# Shaping a minibinder for a BFN domain protein

A proline, its side chain closed into a ring, sits near the end of a strand in our target, a BFN domain-containing protein from Thermofilaceae. That strand, the loop after it and the target's C-terminal stretch make up much of the site.

Target sequence: MSEEEVKYYKADIAGLYPIKVPQPEGEQTAYLLLLETAEWKDKALPIIIGENEGLAIQSALMGVKYERPMTHDLIVSILDALGVEVEKVSIDALLNNSVYTATIYLKRTVNGKVEEINVDSRPSDGIAIAVRTGSPIYVAAHLEKHARRLEELGI

The binder has 69 residues and combines helices with a small sheet.

Starting design: MSEEEERRRQILREAELEERYGPIFVLEHNGRLFIYMLRDGFLILLFLGDEDVSLEEALRKAEEEAARQ

The predicted pose of the binder on its target:
């Protein structure tokens, strides 16, 4: 089997916007997440995420606590209690042109040795955690084909 | 016309667009109305106008643009 090396670029959140999604029983709120990299001049990768996940990212970005979203705060508290560091989060692929995948890279030191633990994740959950921990976010370079120029988005 | 009747018409039109062209998303931001579709992993702007434009009119124009894609 040949080796494949995926190249990654450091990413930042360029924007997070509530949007409306038509449903048979009415409209549902979702969020448009835009990720940018220095390597993608004037482009952003748009990712559609759910309402609860968008709120989790929004609350982390603004430093605002509201009554309901405790899940991502709890996850970070558990990792802290166990001495586990969030090293980084990567956005890896768009499967079947429909589902983005991500990986949370965890590490801890056990008996003087660094142990790495990688967890598959939705981009929204990984990003919500990374913003809370101050950990870097990366995007796979091959995802540039799905990135859009900002003028094409009208934003 | 009642608010309920108008909203039902909008929901039906949105559903027709989604059935024919794939998922449709509506954004209101900075006094502007945006309509996008998601097609084969690409987010495509179908309509951009002032928020004063009725959603029914915006959806009609979005449908014209979707047909051109």
């Amino acid at each position: 089997m040949s080796e494949e090396e995926v190249k990654y670029y450091k990413a930042d959140i360029a924007g997070l916007y509530p949007i409306k999604v038509p449903q048979p029983e009415g409209e549902q709120t979702a969020y448009l997440l835009l990720l940018e990299t220095a390597e993608w001049k004037d482009k952003a990768l748009p990712i559609i995420i759910g309402e609860n996940e968008g709120l989790a990212i929004q609350s982390a970005l603004m430093g605002v606590k509201y009554e309901r979203p405790m899940t991502h705060d709890l996850i970070v508290s558990i990792l802290d209690a166990l001495g586990v560091e969030v090293e980084k989060v990567s956005i890896d692929a768009l499967l079947n042109n429909s589902v983005y995948t991500a990986t949370i890279y965890l590490k801890r030191t056990v008996n003087g040795k660094v142990e790495e633990i990688n967890v598959d994740s939705r981009p929204s959950d990984g990003i919500a955690i990374a913003v809370r921990t101050g950990s870097p976010i990366y995007v796979a370079a091959h995802l540039e084909k799905h990135a859009r120029r900002l003028e094409e988005l009208g934003i | 016309m009642s608010e309920e009747e108008e909203r039902r018409r909008q929901i039906l039109r949105e559903a027709e667009l989604e059935e024919r062209y794939g998922p449709i998303f509506v954004l209101e931001h900075n006094g502007r109305l945006f309509i996008y579709m998601l097609r084969d992993g690409f987010l495509i702007l179908l309509f951009l106008g002032d928020e004063d434009v009725s959603l029914e009119e915006a959806l009609r124009k979005a449908e014209e643009e979707a047909a051109r894609q």

Every structure and outcome here is computed rather than measured, by predicting the complex and assessing its interface. Each candidate carries mutations in the binder and is compared with the parent, the best design so far.

## 1. Ile11Ser + Ile24Tyr + Val26Glu + Leu45Asp

Binder Val26 pairs its backbone with target Lys20, while binder Ile11, Ile24 and Leu45 only graze the target. What happens if all four become more polar?

Result: Computed binding goes down sharply, and no reliable pose emerges. Charges on the strands may disturb the sheet, but no single mutation can be blamed.

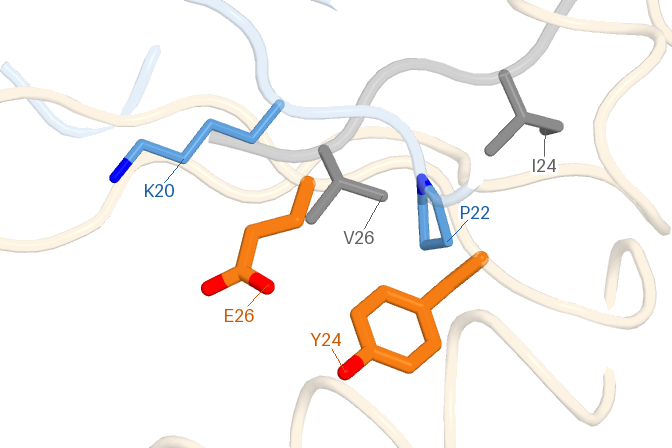
Val26Glu and Ile24Tyr near target Lys20 and Pro22, with old side chains gray, new ones orange and target residues blue. These views use one predicted model apiece and draw its polar contacts as dashes; a bond that most other predictions lack is treated as absent in the text.

## 2. Leu27Gly

Leu27, on the binder's first strand, rests against target Ile19. Can glycine take its place?

Result: Computed binding falls a long way, and the binder's placement becomes uncertain. Glycine removes a hydrophobic side chain and makes a strand more flexible, and both probably matter.

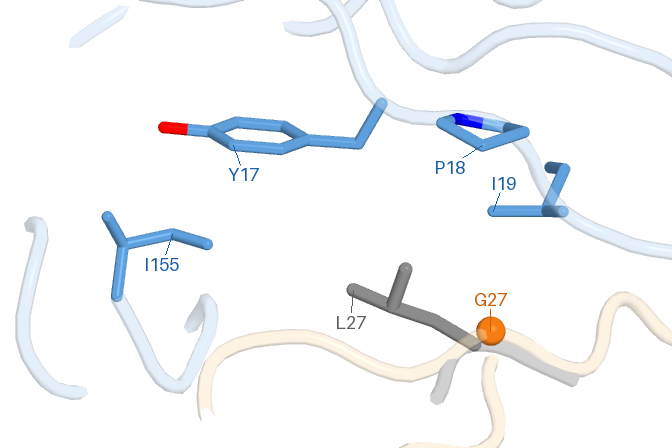
Leu27Gly beside target Tyr17, Pro18, Ile19 and Ile155.

## 3. Arg7Thr + Val26Gln + His29Met + Tyr36His

Binder Arg7, Val26 and His29 meet target Glu27, Lys20 and Tyr17 respectively, and binder Tyr36 lies against target Leu153, hydrogen-bonding to its backbone. What follows from changing all four?

Result: There is a large drop in computed binding, with no dependable pose. Histidine may be too short to replace the tyrosine's hydrogen bond, though the other mutations could contribute.

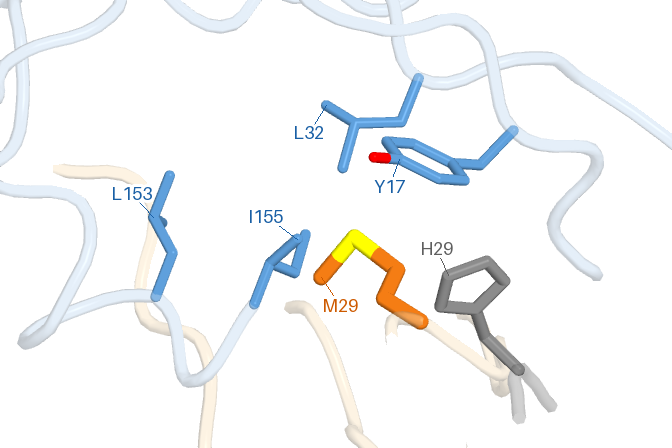
His29Met, overlaid on the parent's pose, near target Tyr17, Leu32, Leu153 and Ile155.

## 4. Phe34Leu + Leu45Met

Phe34, on the binder's second strand, covers target Gly154, which Leu45 on its third strand only brushes. Will other hydrophobic side chains serve?

Result: Computed binding goes down, and the complex cannot be modelled with confidence. A flat ring may suit glycine's exposed backbone better than leucine does, but the two mutations are not separated.

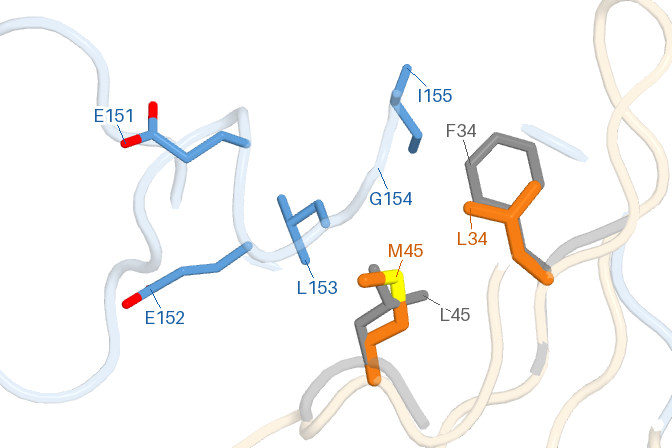
Leu45Met and Phe34Leu beside target residues Glu151 to Ile155.

## 5. Val26Met

Binder Val26 meets target Lys20 through a backbone hydrogen bond. Does it matter if its side chain becomes methionine?

Result: Computed binding goes up, and this candidate becomes the parent. The backbone bond persists with no clear new contact, so the contacts leave the gain unexplained. The longer side chain may reach more easily toward target Pro22.

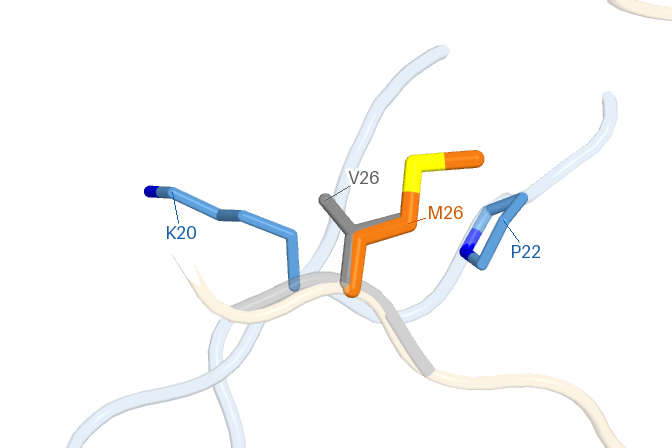
Val26Met next to target Lys20 and Pro22.

## 6. Arg9Glu + Leu27Ala + Phe42Glu + Leu48Val

Binder Leu27 touches target Ile19, and binder Phe42 touches target His146; the other two positions make little or no contact. How do two glutamates and two smaller side chains fare?

Result: Computed binding goes down steeply. Binder Ala27 still reaches target Ile19 and binder Glu42 forms a salt bridge with target Arg148, but binder Gly41 loses its hydrogen bond to target His146. The new charge pair apparently cannot offset the other changes.

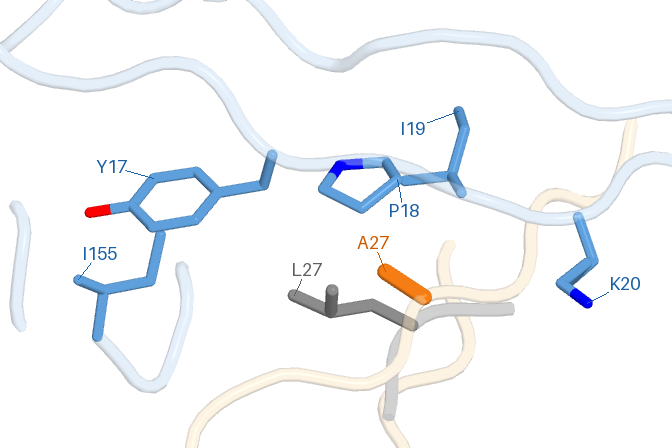
Leu27Ala with target Tyr17, Ile19, Lys20 and Ile155.

## 7. Ile11Lys + Leu17Ile

On the binder's first helix, Ile11 leans on target Pro24, and Leu17 has no lasting target contact. What do lysine and isoleucine do here?

Result: Computed binding rises greatly, and both mutations are carried forward. Binder Lys11 hydrogen-bonds to the backbone of target Gln23 and Gly26. An amine meeting exposed carbonyls is a plausible reason, although Leu17Ile may share the credit.

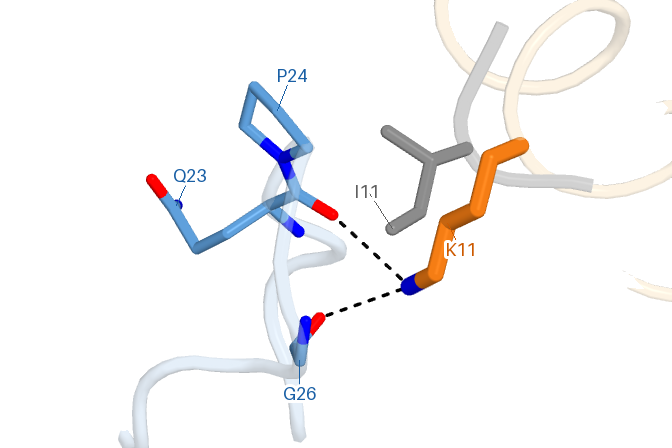
Ile11Lys beside target Gln23, Pro24 and Gly26.

## 8. Lys11Leu + Leu27Trp + Phe42Tyr + Leu43Tyr

Binder Leu43 nestles among target Leu32, Pro46 and Leu153. Binder Lys11 makes the bonds just described, and binder Leu27 and Phe42 touch target Ile19 and His146. What if the lysine becomes leucine and the others grow?

Result: Down goes computed binding, by a wide margin, leaving no trustworthy pose. Crowding where the two leucines sat is one possible cause, and losing the lysine's bonds is another.

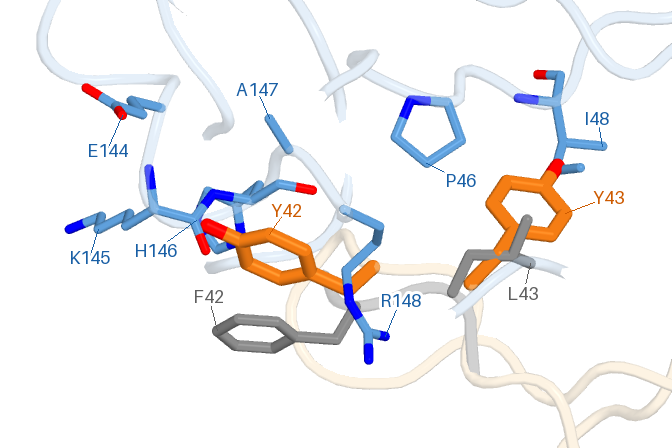
Leu43Tyr and Phe42Tyr, overlaid on the parent's pose, near target Pro46, Ile48, His146 and Arg148.

## 9. Ile24Val

In the parent, Ile24 on the first strand lies against target Pro22. Does removing one carbon make a difference?

Result: Computed binding goes down. Binder Val24 still touches the proline, and binder Leu27 even gains contact with target Tyr17, so the contacts offer no clear explanation. Valine may simply cover the ring less fully.

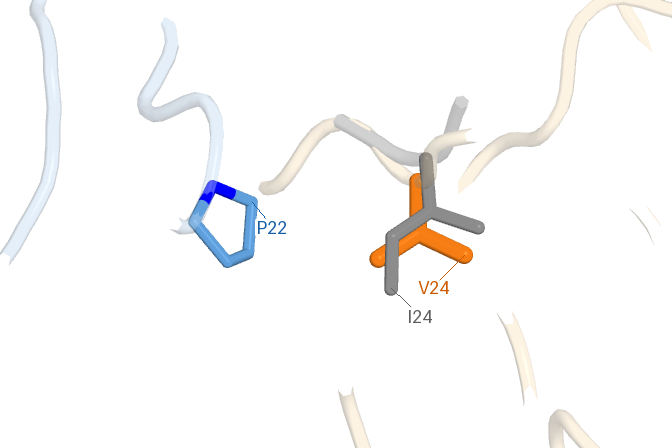
Ile24Val beside target Pro22.

## 10. Lys11Ile + Glu14Leu

Binder Lys11 bonds to the backbone of target Gln23 and Gly26, and binder Glu14 rests on target Pro22. What if both helix positions turn hydrophobic?

Result: Computed binding drops heavily. Binder Leu14 keeps the proline contact, but binder Ile11 only skims the residues the lysine held. In this pose, hydrogen bonds seem to be surrendered with little packing in return.

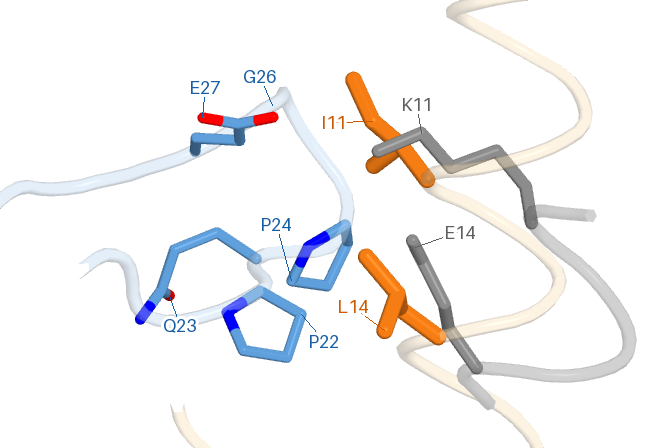
Lys11Ile and Glu14Leu near target Pro22, Gln23, Pro24, Gly26 and Glu27.

## 11. Lys11Ile + Glu14Leu + Glu18Gly + Leu59Val

Take that same pair and add mutations at Glu18 and Leu59, in the binder's first and second helices, neither in regular contact with the target. Does the answer change?

Result: Computed binding goes up, and all four mutations enter the parent. Binder Ile11 now settles against target Pro22, Gly26 and Glu27. Binder Arg7 gains a salt bridge with target Glu27, and binder Leu12 and Ala15 reach target Pro24 and Pro22 respectively. The difference from the previous candidate lies in Glu18Gly, Leu59Val or both, which perhaps let the helix sit closer to the target.

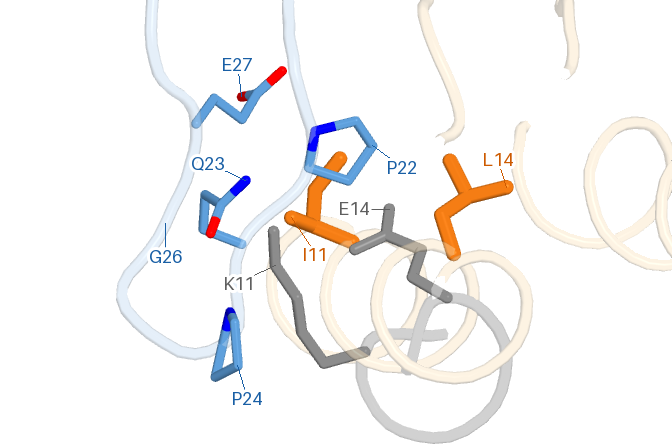
Lys11Ile and Glu14Leu with target Pro22, Gln23, Pro24, Gly26 and Glu27.

## 12. Leu27Arg + Tyr36Arg

Binder Leu27 contacts target Tyr17 and Ile19, while binder Tyr36 holds target Leu153 by packing and a hydrogen bond. Can arginines do these jobs?

Result: Computed binding plunges, and the prediction settles on no clear pose. The likely cost is placing positive charges against a largely hydrophobic surface.

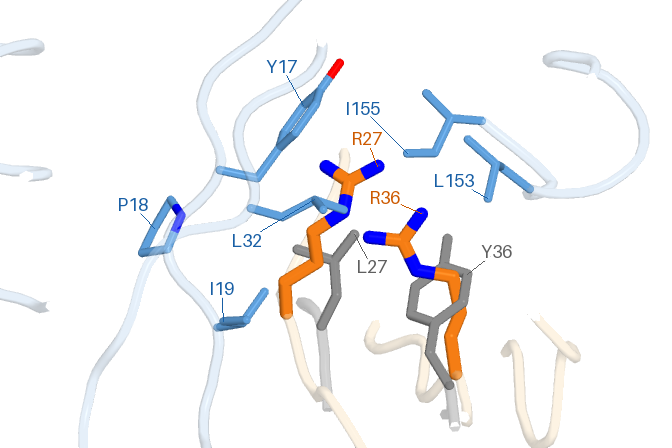
Leu27Arg and Tyr36Arg, overlaid on the parent's pose, near target Tyr17, Ile19, Leu32 and Leu153.

## 13. Leu14Trp + Met26Trp + Asp40Gln + Phe42Ser

Binder Leu14 and Met26 both touch target Pro22. Binder Phe42 lies on target His146, which binder Asp40 only grazes. What comes of two tryptophans, a glutamine and a serine?

Result: Computed binding goes far down. Both tryptophans touch the proline, and binder Trp26 also packs against target Lys20 and Glu27, while binder Ser42 makes little contact. Binder Ala15 loses target Gln23 and binder Ile24 loses target Pro22, suggesting that the big rings displace their neighbours.

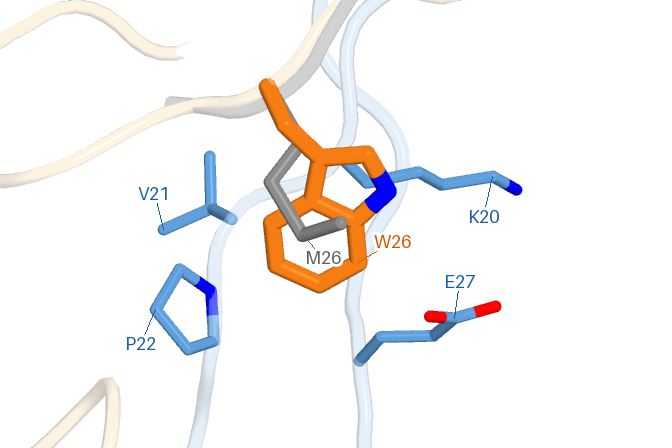
Met26Trp among target Lys20, Val21, Pro22 and Glu27.

## 14. Phe25Tyr

Phe25, on the binder's first strand, sits against target Ile19, Val21 and Ile48. What does an added hydroxyl do?

Result: Computed binding holds about level, and the parent stays. Tyrosine touches the same residues, so the shared aromatic ring probably does the work.

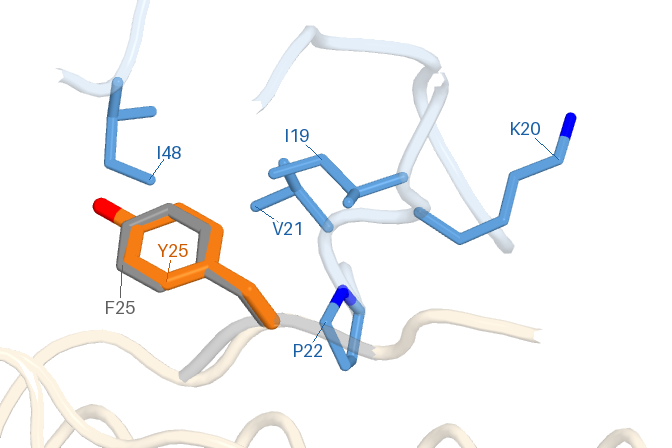
Phe25Tyr beside target Ile19, Val21 and Ile48.

## 15. Ile11Lys + Leu43Asp + Ile44Gln + Leu45Trp

Binder Ile11 meets target Pro22, Gly26 and Glu27. Binder Leu43 occupies the patch of target Leu32, Pro46 and Leu153, while binder Ile44 and Leu45 make only glancing contact. What if lysine returns and this third strand is rewritten?

Result: The loss in computed binding is large. Binder Trp45 takes over the patch, and binder Asp43 turns to target Asn97 and His146, with which binder Gly41 loses its hydrogen bonds. Binder Lys11 replaces Arg7 in the salt bridge to target Glu27. The strand appears to shift, perhaps to keep aspartate off a hydrophobic surface.

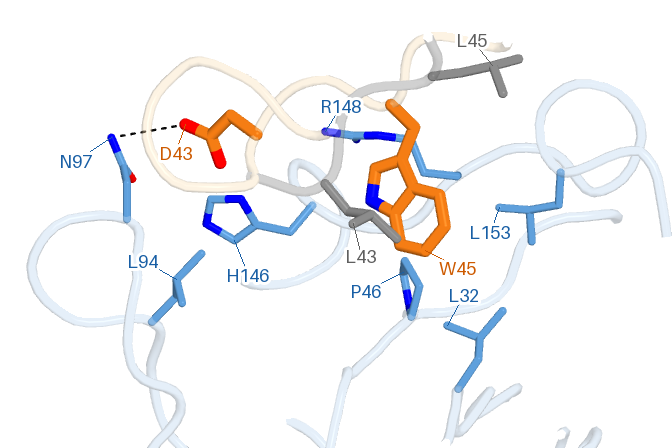
Leu43Asp and Leu45Trp, with the parent overlaid on the new pose, near target Leu32, Pro46, Asn97, His146 and Leu153.

## 16. Met26Leu + His29Met + Asp40Tyr + Phe42Asn

Binder Met26, His29 and Phe42 rest on target Pro22, Tyr17 and His146 respectively, with binder Asp40 at the fringe. How do these four replacements fare?

Result: Computed binding is essentially unchanged, and none is kept. Binder Leu26 and Met29 preserve the old contacts, the leucine adding packing against target Lys20, and binder Asn42 hydrogen-bonds to target His146. These look like even trades, though opposing effects could cancel.

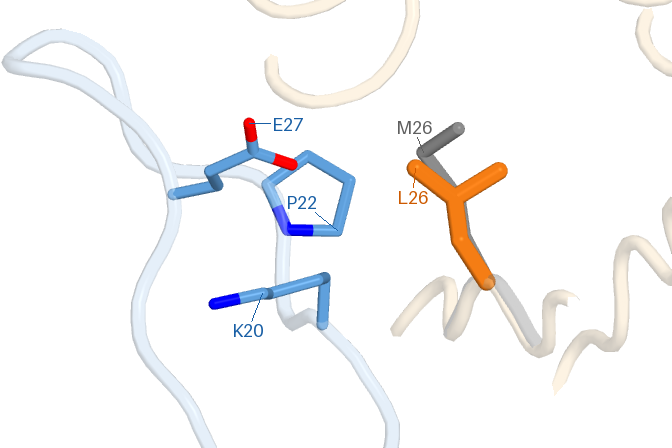
Met26Leu near target Lys20, Pro22 and Glu27.

## 17. Phe42Ser

Binder Phe42 lays its ring on target His146. What happens when serine is the only change?

Result: Computed binding hardly moves, so the parent remains. Serine merely brushes target Lys145 and Arg148. The ring seems dispensable, which points toward the other mutations for the loss in candidate 13.

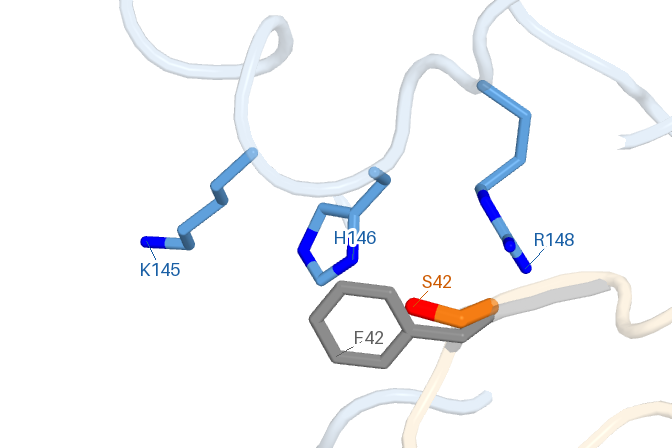
Phe42Ser beside target Lys145, His146 and Arg148.

## 18. Leu12His + Asp40Glu

Binder Leu12 touches target Pro24, and Asp40 in a binder loop lightly meets target Asn97 and His146. What do histidine and glutamate bring?

Result: Computed binding stays about the same, and neither mutation is carried forward. Binder His12 hydrogen-bonds to the backbone of target Pro24, plausibly making up for the lost packing, while binder Glu40 remains peripheral.

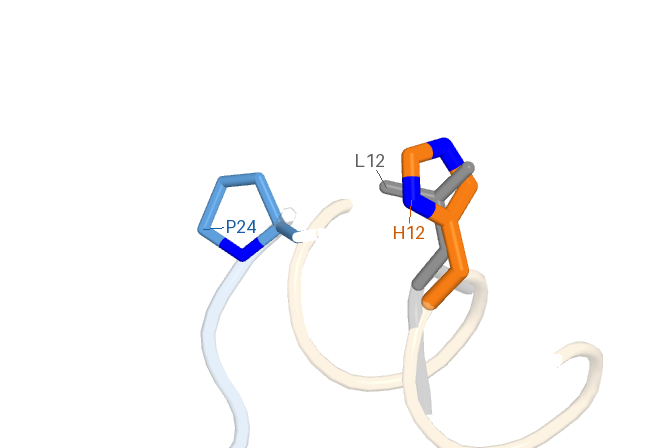
Leu12His next to target Pro24.

## The best design and what the target wants

Candidate 11 is the best overall, with computed binding far above the start. Its net changes are Glu14Leu + Leu17Ile + Glu18Gly + Val26Met + Leu59Val, position 11 having returned to isoleucine.

Final design: MSEEEERRRQILRLAEIGERYGPIFMLEHNGRLFIYMLRDGFLILLFLGDEDVSLEEAVRKAEEEAARQ

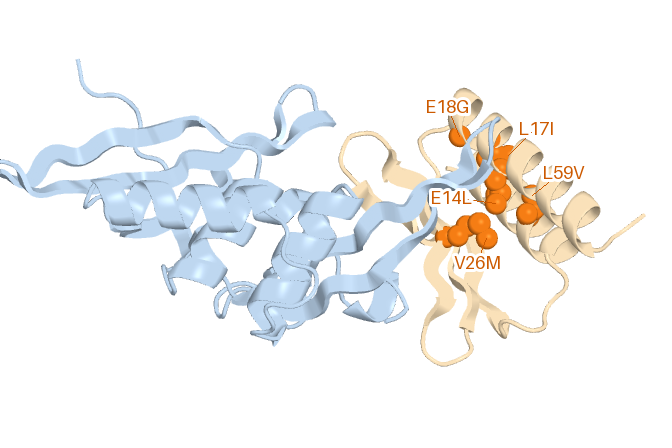
The whole final complex, with the target pale blue, the binder pale orange and side chains that differ from the start as orange spheres.

The predictions favor a hydrophobic first strand paired with the target's backbone at Lys20. That means an aromatic ring at binder position 25, leucine at 27 against target Tyr17 and Ile19, and isoleucine at 24 and methionine at 26 beside target Pro22. Across the binder's sheet, they favor keeping Phe34, Tyr36, Gly41 with its backbone bonds, and Leu43 in its hydrophobic patch, though this rests on contacts and combined mutations.

On the binder's first helix, they favor Ile11, Leu14 and Ala15 around target Pro22, with binder Arg7 pairing with target Glu27. Context matters: Lys11Ile + Glu14Leu helps only alongside Glu18Gly + Leu59Val, and without those the hydrogen-bonding lysine design does better. Binder positions 12, 40 and 42 appear more permissive.

The predictions disfavor glycine at binder position 27 and, less certainly, charges at 27, 36 or 43 and oversized rings where packing is already close. An added salt bridge or a broader contact is no guarantee of better computed binding when neighbouring contacts are lost.